The target is a DUF234 domain-containing protein from Cecembia lonarensis.

Target sequence: MKEIITRDFSTYSGRMLEDYFIQKVKTEKKYNLIGTYWEKNNQNEIDIVAVNELKKTVLFAEVKRQKKNISLEKLKYKSLHLQKQFEGYSFTFKAFGMEDM

Starting minibinder: MIEIKIRPYPGPSGRGYIVTYTNEDGQEAVMEVWRDEDDPSAFAVFQVRDRADFSLSDPRRRAERDEVLERVDELLRR

In silico complex, binder last:
């Protein structure tokens, strides 16, 4: 069991980090809709999209083990299609890493 | 047996569909789905995650995700 967990740790910890930060964003109670975004044919994915429909705000966030490996400029570019669906909203971009746990 | 239910939903995007997918294990995914205006064969998907431990964005579920979206596409074309 330990050997199997060790070999899968990077894949396992990546998924757990996403789930952890989704719960953390949920506990902030700033958003009424929280989820994950992807596109069928483009593989364009955003780990966390949190929406406040009353205030008309959206948080876009990426999660990696090392926060320095996240490009907020790339995240802004990845979100352009979704920003079109949230016309009139204001947008915030965040990077989450293990140091933010 | 998988089950897919689709209905129109204006949601935060103002246009789209609510898709509820139930897999063979009875796990449920609730998604807002809409077509790309520039590519009708493409979908954008927002899966609600604040209530579920099940995600179709998981790389290990890629084949399941692709099958679900292909079926959604078929149902929307009729």
């Amino acid at each position: 069991m330990k050997e199997i967990i060790t070999r899968d740790f990077s894949t396992y910890s990546g998924r757990m980090l996403e789930d952890y930060f989704i719960q953390k964003v949920k506990t902030e109670k700033k958003y009424n809709l929280i989820g994950t975004y992807w596109e069928k044919n483009n593989q364009n994915e955003i780990d966390i999209v949190a929406v406040n429909e009353l205030k008309k705000t959206v948080l876009f966030a990426e999660v990696k083990r090392q926060k320095k490996n996240i490009s907020l400029e790339k995240l802004k570019y990845k979100s352009l299609h979704l920003q079109k669906q949230f016309e009139g909203y204001s947008f915030t971009f965040k990077a989450f890493g293990m140091e933010d746990m | 047996m998988i089950e897919i239910k689709i209905r129109p939903y204006p949601g935060p995007s103002g246009r789209g569909y609510i898709v509820t997918y139930t897999n063979e294990d009875g796990q449920e995914a609730v998604m807002e789905v809409w077509r790309d205006e520039d590519d009708p064969s493409a979908f954008a998907v927002f899966q609600v995650r604040d209530r579920a431990d099940f995600s179709l964005s998981d790389p290990r579920r890629r084949a399941e995700r692709d099958e679900v979206l292909e079926r959604v596409d078929e149902l929307l074309r009729r």

All structures and binding outcomes here come from computation, not experiment.

## Round 1: A44V+F46W

On the binder's fourth strand, A44 touches target Y37, and F46 lies against target L33, I34, G35 and V49. The predicted effect is negative, and no reliable pose emerges. Either larger side chain may crowd the interface.

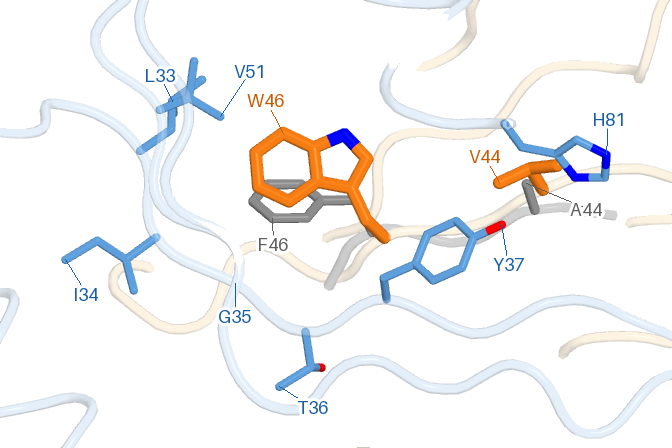
F46W+A44V near target L33 and Y37, with old side chains gray, new ones orange and target residues blue. Dashes in these pictures mark polar contacts in a single prediction; some don't hold up in repeat predictions, and the text doesn't count them.

## Round 2: P12V+D50P+R62D

Binder loop residue P12 touches target E53 and F86, D50 makes backbone hydrogen bonds to target K26 and I34, and helical R62 has no steady partner. The modelled interface deteriorates sharply. With the pose uncertain, no single change can be blamed.

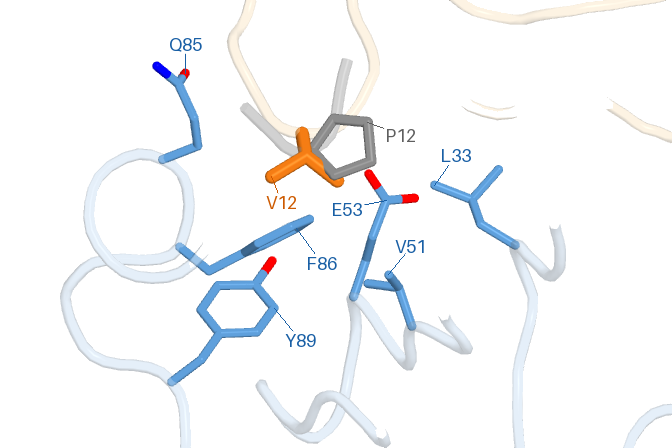
P12V beside target E53 and F86.

## Round 3: V48T+L69F

The binder's strand residue V48 meets target L33, and its helical L69 meets target K40. This variant comes out far behind in the prediction, without a dependable pose. Added polarity beside L33 or a rigid ring beside K40 could be responsible.

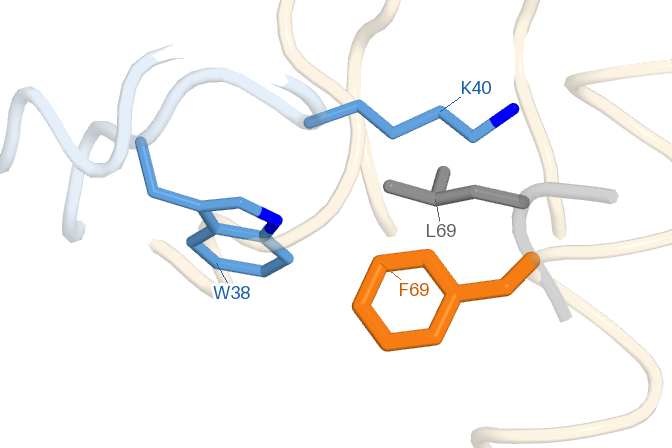
L69F near target W38 and K40, laid onto the earlier pose.

## Round 4: D39W+D50E

Binder loop residue D39 has no lasting contact, while D50 holds target K26 and I34. The modelled interaction gets much weaker and the placement becomes uncertain. Glutamate keeps both charge and backbone groups, so the earlier contacts offer little explanation.

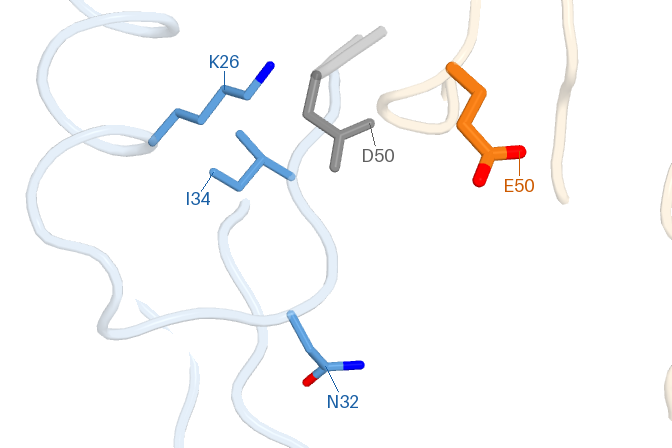
D50E near target K26 and I34, laid onto the earlier pose.

## Round 5: F46S+L69Y

Binder F46 covers the target patch around L33 and V49, and L69 touches target K40. The predicted effect is strongly negative, with no convincing pose. Serine probably leaves that nonpolar patch uncovered, though the tyrosine may also fit poorly.

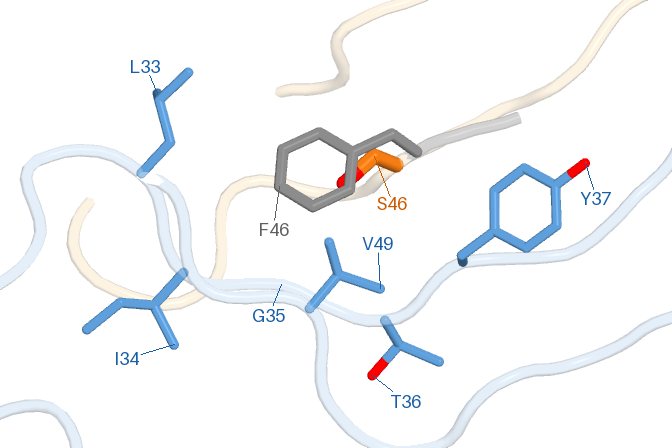
F46S facing target L33, I34, G35 and V49.

## Round 6: A42E

A42, in the loop before the binder's fourth strand, has no steady target contact. The modelled interface improves, making this the current lead.

The glutamate hydrogen-bonds to the backbone of target K40, N41 and N42 and to the N42 side chain. Binder S41 also gains a bond to target N41, while binder W34 loses its packing against target Q85. Anchoring this polar target loop apparently outweighs the like charge of target E39 nearby.

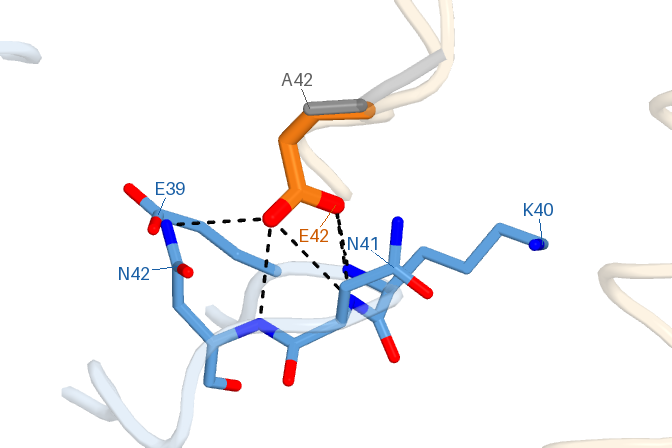
A42E at the target's E39, K40, N41 and N42.

## Round 7: F46Q+E70N

Binder F46 sits on the target's L33 patch, and helical E70 only grazes target K40. The variant is expected to be a much weaker binder than the current lead, and its pose is unresolved. Polar glutamine is probably a poor substitute on this nonpolar surface, although E70N may contribute.

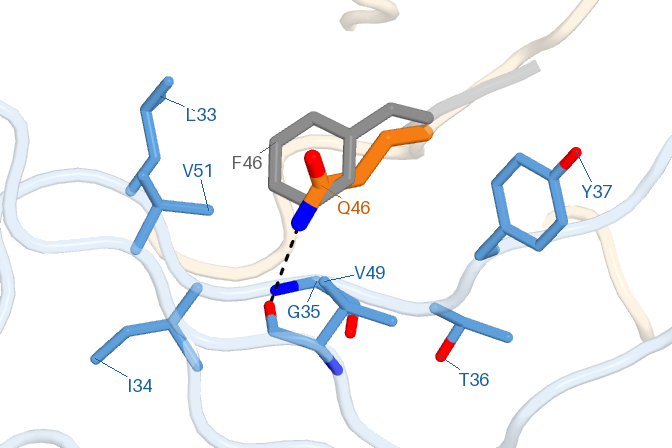
F46Q near target L33, I34 and V49.

## Round 8: S41L+F46Y+D53I

In the binder, S41 makes a backbone hydrogen bond to target N41, F46 covers the L33 patch, and loop residue D53 has no regular partner. The design falls far behind in the prediction, with no trustworthy pose. The patch may reject even an added hydroxyl, but F46Y is not tested alone.

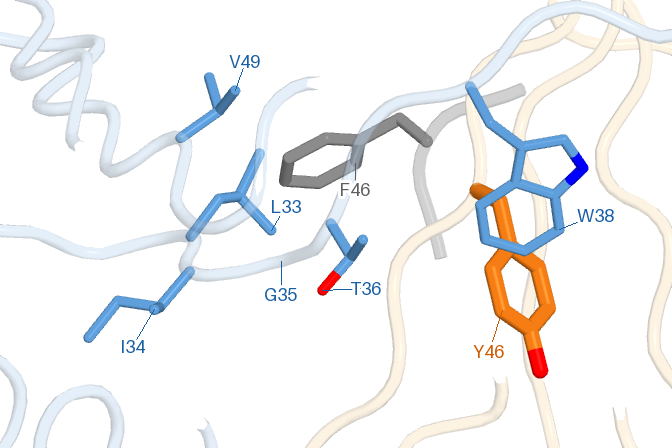
F46Y near target L33 and V49, laid onto the earlier pose.

## Round 9: R65Q+L69I

On the binder helix, R65 touches target W38 and forms a salt bridge with target E45, while L69 meets target K40. The predicted effect is neutral, so neither change is kept.

Q65 has no steady contact, but I69 reaches both W38 and K40, and binder D38 pairs with target K84. These gains may offset the lost salt bridge.

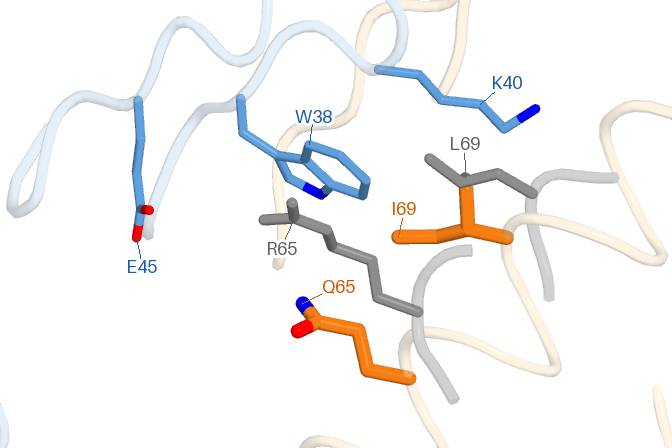
L69I+R65Q beside target W38, K40 and E45.

## Round 10: Q47N

Binder strand residue Q47 pairs backbone to backbone with target T36 and rests against target W38. The modelled interaction gets far weaker, and no reliable pose remains. This change stands alone: asparagine is shorter and less suited to strands, so it may disturb the pairing or fall short of W38.

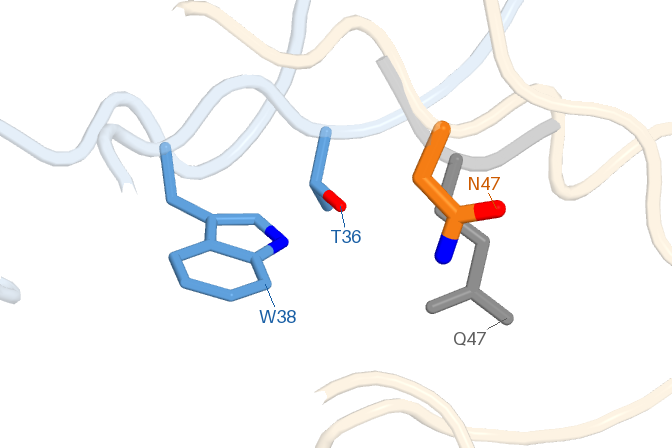
Q47N next to target T36 and W38.

## Round 11: S13F+L69M

Binder loop residue S13 just brushes target Q85, and L69 touches target K40. The pair comes out ahead in the prediction and becomes the current lead.

F13 settles against target L82 and F86, while M69 keeps the K40 contact. The newly covered hydrophobic surface is the likelier cause, though the changes are not separated.

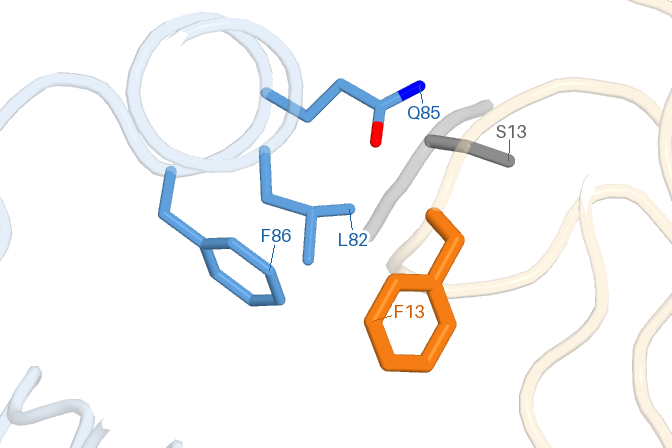
S13F by target L82, Q85 and F86.

## Round 12: V48F+E70A

In the current lead, V48 only skims target I34 and G35, and E70 skims target K40. The modelled interaction stays about level, and the lead is unchanged.

Binder F48 and P12 reach target L33, but A70 has no steady contact and binder M31 leaves target W38. The packing seems to be traded rather than increased.

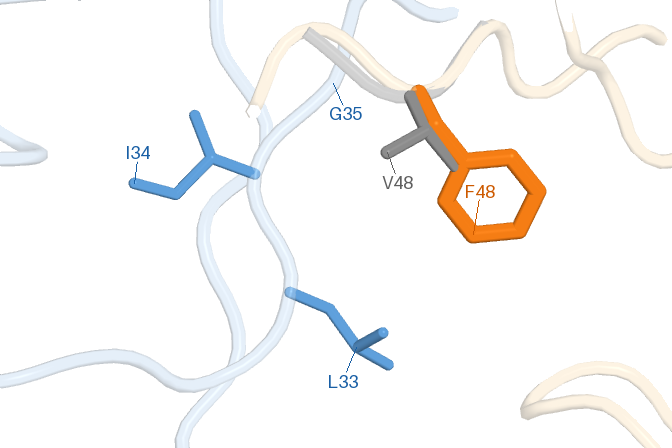
V48F near target L33, I34 and G35.

## Round 13: E42F+Q47R

Binder E42 hydrogen-bonds to the target's K40–N42 loop, and Q47 engages target T36 and W38. The predicted effect is heavily negative.

R47 preserves the glutamine's contacts, whereas F42 lies against target E39 and H81 and gives up the loop bonds. Binder S41 also loses target N41. The missing polar anchor is the more plausible cause.

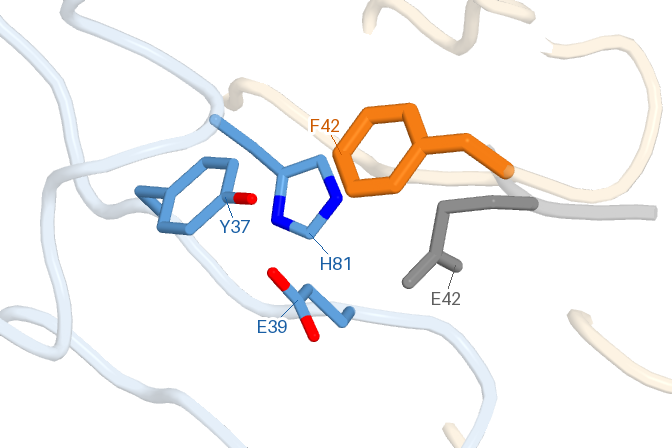
E42F near target E39 and H81, with the old binder laid onto the new pose.

## Round 14: D36R+F43W+A44Q

Binder loop residue D36 has no steady partner. On the fourth strand, F43 has backbone and packing contacts with target K40, and A44 touches target Y37. The modelled interaction gets stronger, and all three changes enter the current lead.

R36 hydrogen-bonds to target H81, Q44 adds a hydrogen bond to Y37, and W43 retains the K40 contacts. Longer polar side chains probably reach partners that were out of range, but the credit cannot be divided.

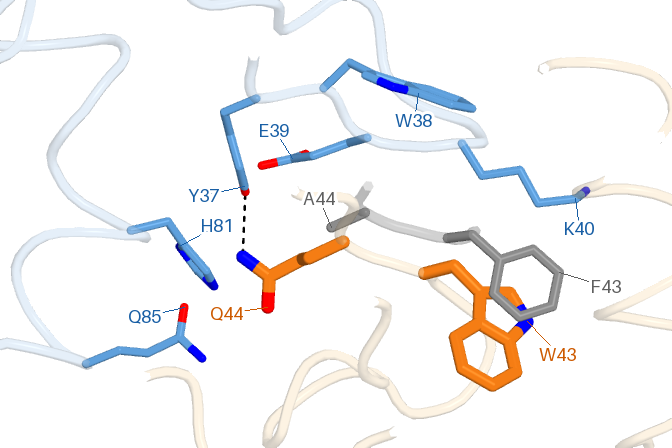
A44Q+F43W near target Y37, K40 and Q85.

## Round 15: W34F+D38Y+W43E

W34, on the binder's third strand, contacts target Y37, L82 and Q85, hydrogen-bonding to the last. Binder D38 grazes target H81, and W43 lies along target K40. The modelled interface deteriorates severely, leaving no credible pose. Losing either tryptophan's broad surface could explain this, even though glutamate complements the charge of K40.

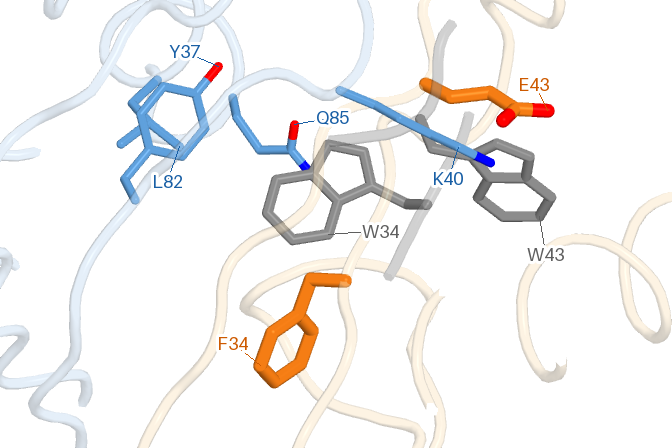
W43E+W34F near target Y37, K40, L82 and Q85.

## Round 16: Q27L+R36E+D50P

Binder Q27, on the third strand, has no steady contact; R36 bonds to target H81, and D50 to target K26 and I34. A much weaker binder is expected from this combination.

L27 stays unengaged, E36 loses H81, and P50 exchanges its hydrogen bonds for contact with target I22. Binder E42 also loosens its hold on the target loop. Both the charge reversal and proline's constrained backbone may contribute.

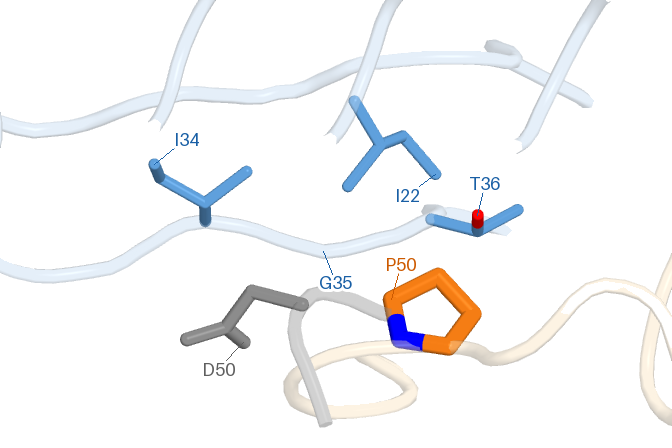
D50P near target I22 and I34, with the old binder laid onto the new pose.

## Round 17: I4V+E42D

Binder loop residue I4 has no steady contact, while E42 hydrogen-bonds to target N41 and N42, close to target E39. The predicted effect is positive, and the current lead takes both changes.

V4 remains unengaged, and D42 keeps bonds to both asparagines. Binder R36 gains a salt bridge with target E39, although binder D50 releases target I34. The shorter acid may fit the loop better, but an indirect effect of I4V is possible.

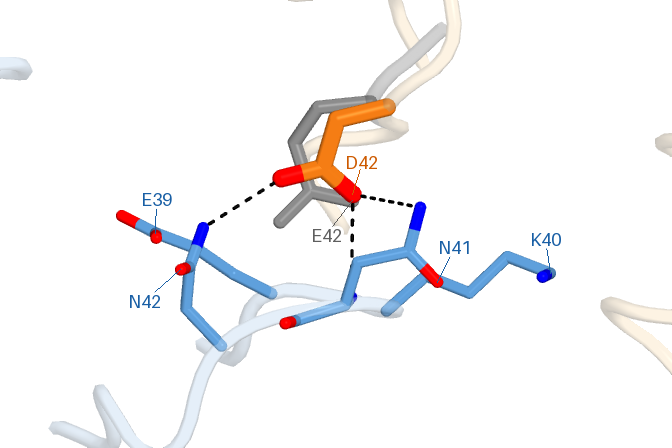
E42D beside target E39, N41 and N42.

## Round 18: R49F

Just past the binder's fourth strand, R49 forms a salt bridge with target D19, hydrogen-bonds to target K26, I34 and T36, and touches target I22 and G35. The variant comes out behind in the prediction.

F49 lies against I22 and I34–T36 and keeps the backbone bond to I34, but loses the other polar links. Extra nonpolar contact apparently cannot replace them.

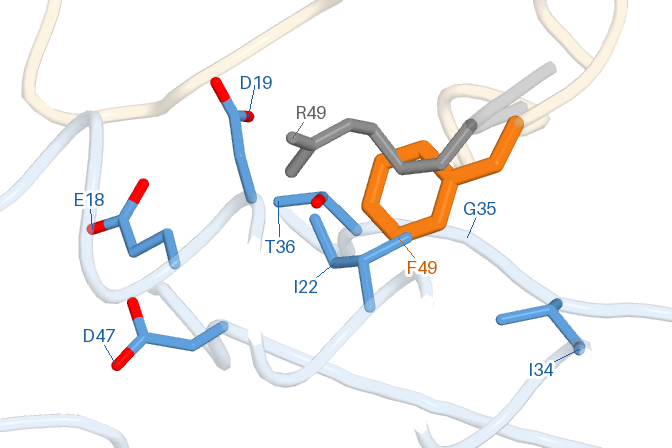
R49F near target D19, I22 and T36.

## What the predictions favor

The best design is the round 17 lead, carrying I4V+S13F+D36R+A42D+F43W+A44Q+L69M. It is expected to be a much stronger binder than the start, and its interface is modelled with confidence.

Final sequence: MIEVKIRPYPGPFGRGYIVTYTNEDGQEAVMEVWRREDDPSDWQVFQVRDRADFSLSDPRRRAERDEVMERVDELLRR

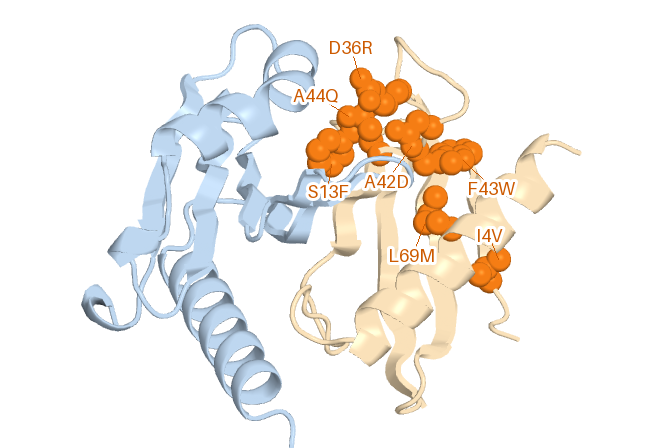
The final complex, with the target pale blue, the binder pale orange and side chains that differ from the start as orange spheres.

The predictions favor a binder strand whose backbone, at positions 43, 45, 47 and 49, pairs with target K40, W38, T36 and I34. Along that stretch they favor F46 over the target's L33 patch, glutamine rather than asparagine at 47, and R49 reaching target D19. Every replacement of F46 fares worse, though always alongside other changes.

Around this core, the models prefer an acid at binder position 42 for target N41 and N42, with long polar side chains at 36 and 44 for target H81, E39 and Y37. Aromatics suit binder positions 13 and 34, against target L82, F86 and Y37, and position 43, against target K40. Binder position 69 accepts leucine, isoleucine or methionine.

The predictions argue against shortening binder Q47 or trading R49's polar contacts for a ring. On the less direct evidence of combined changes, they also disfavor aromatics at binder positions 42 and 69, an acid at 36, proline or glutamate at 50, and giving up the tryptophans at 34 and 43.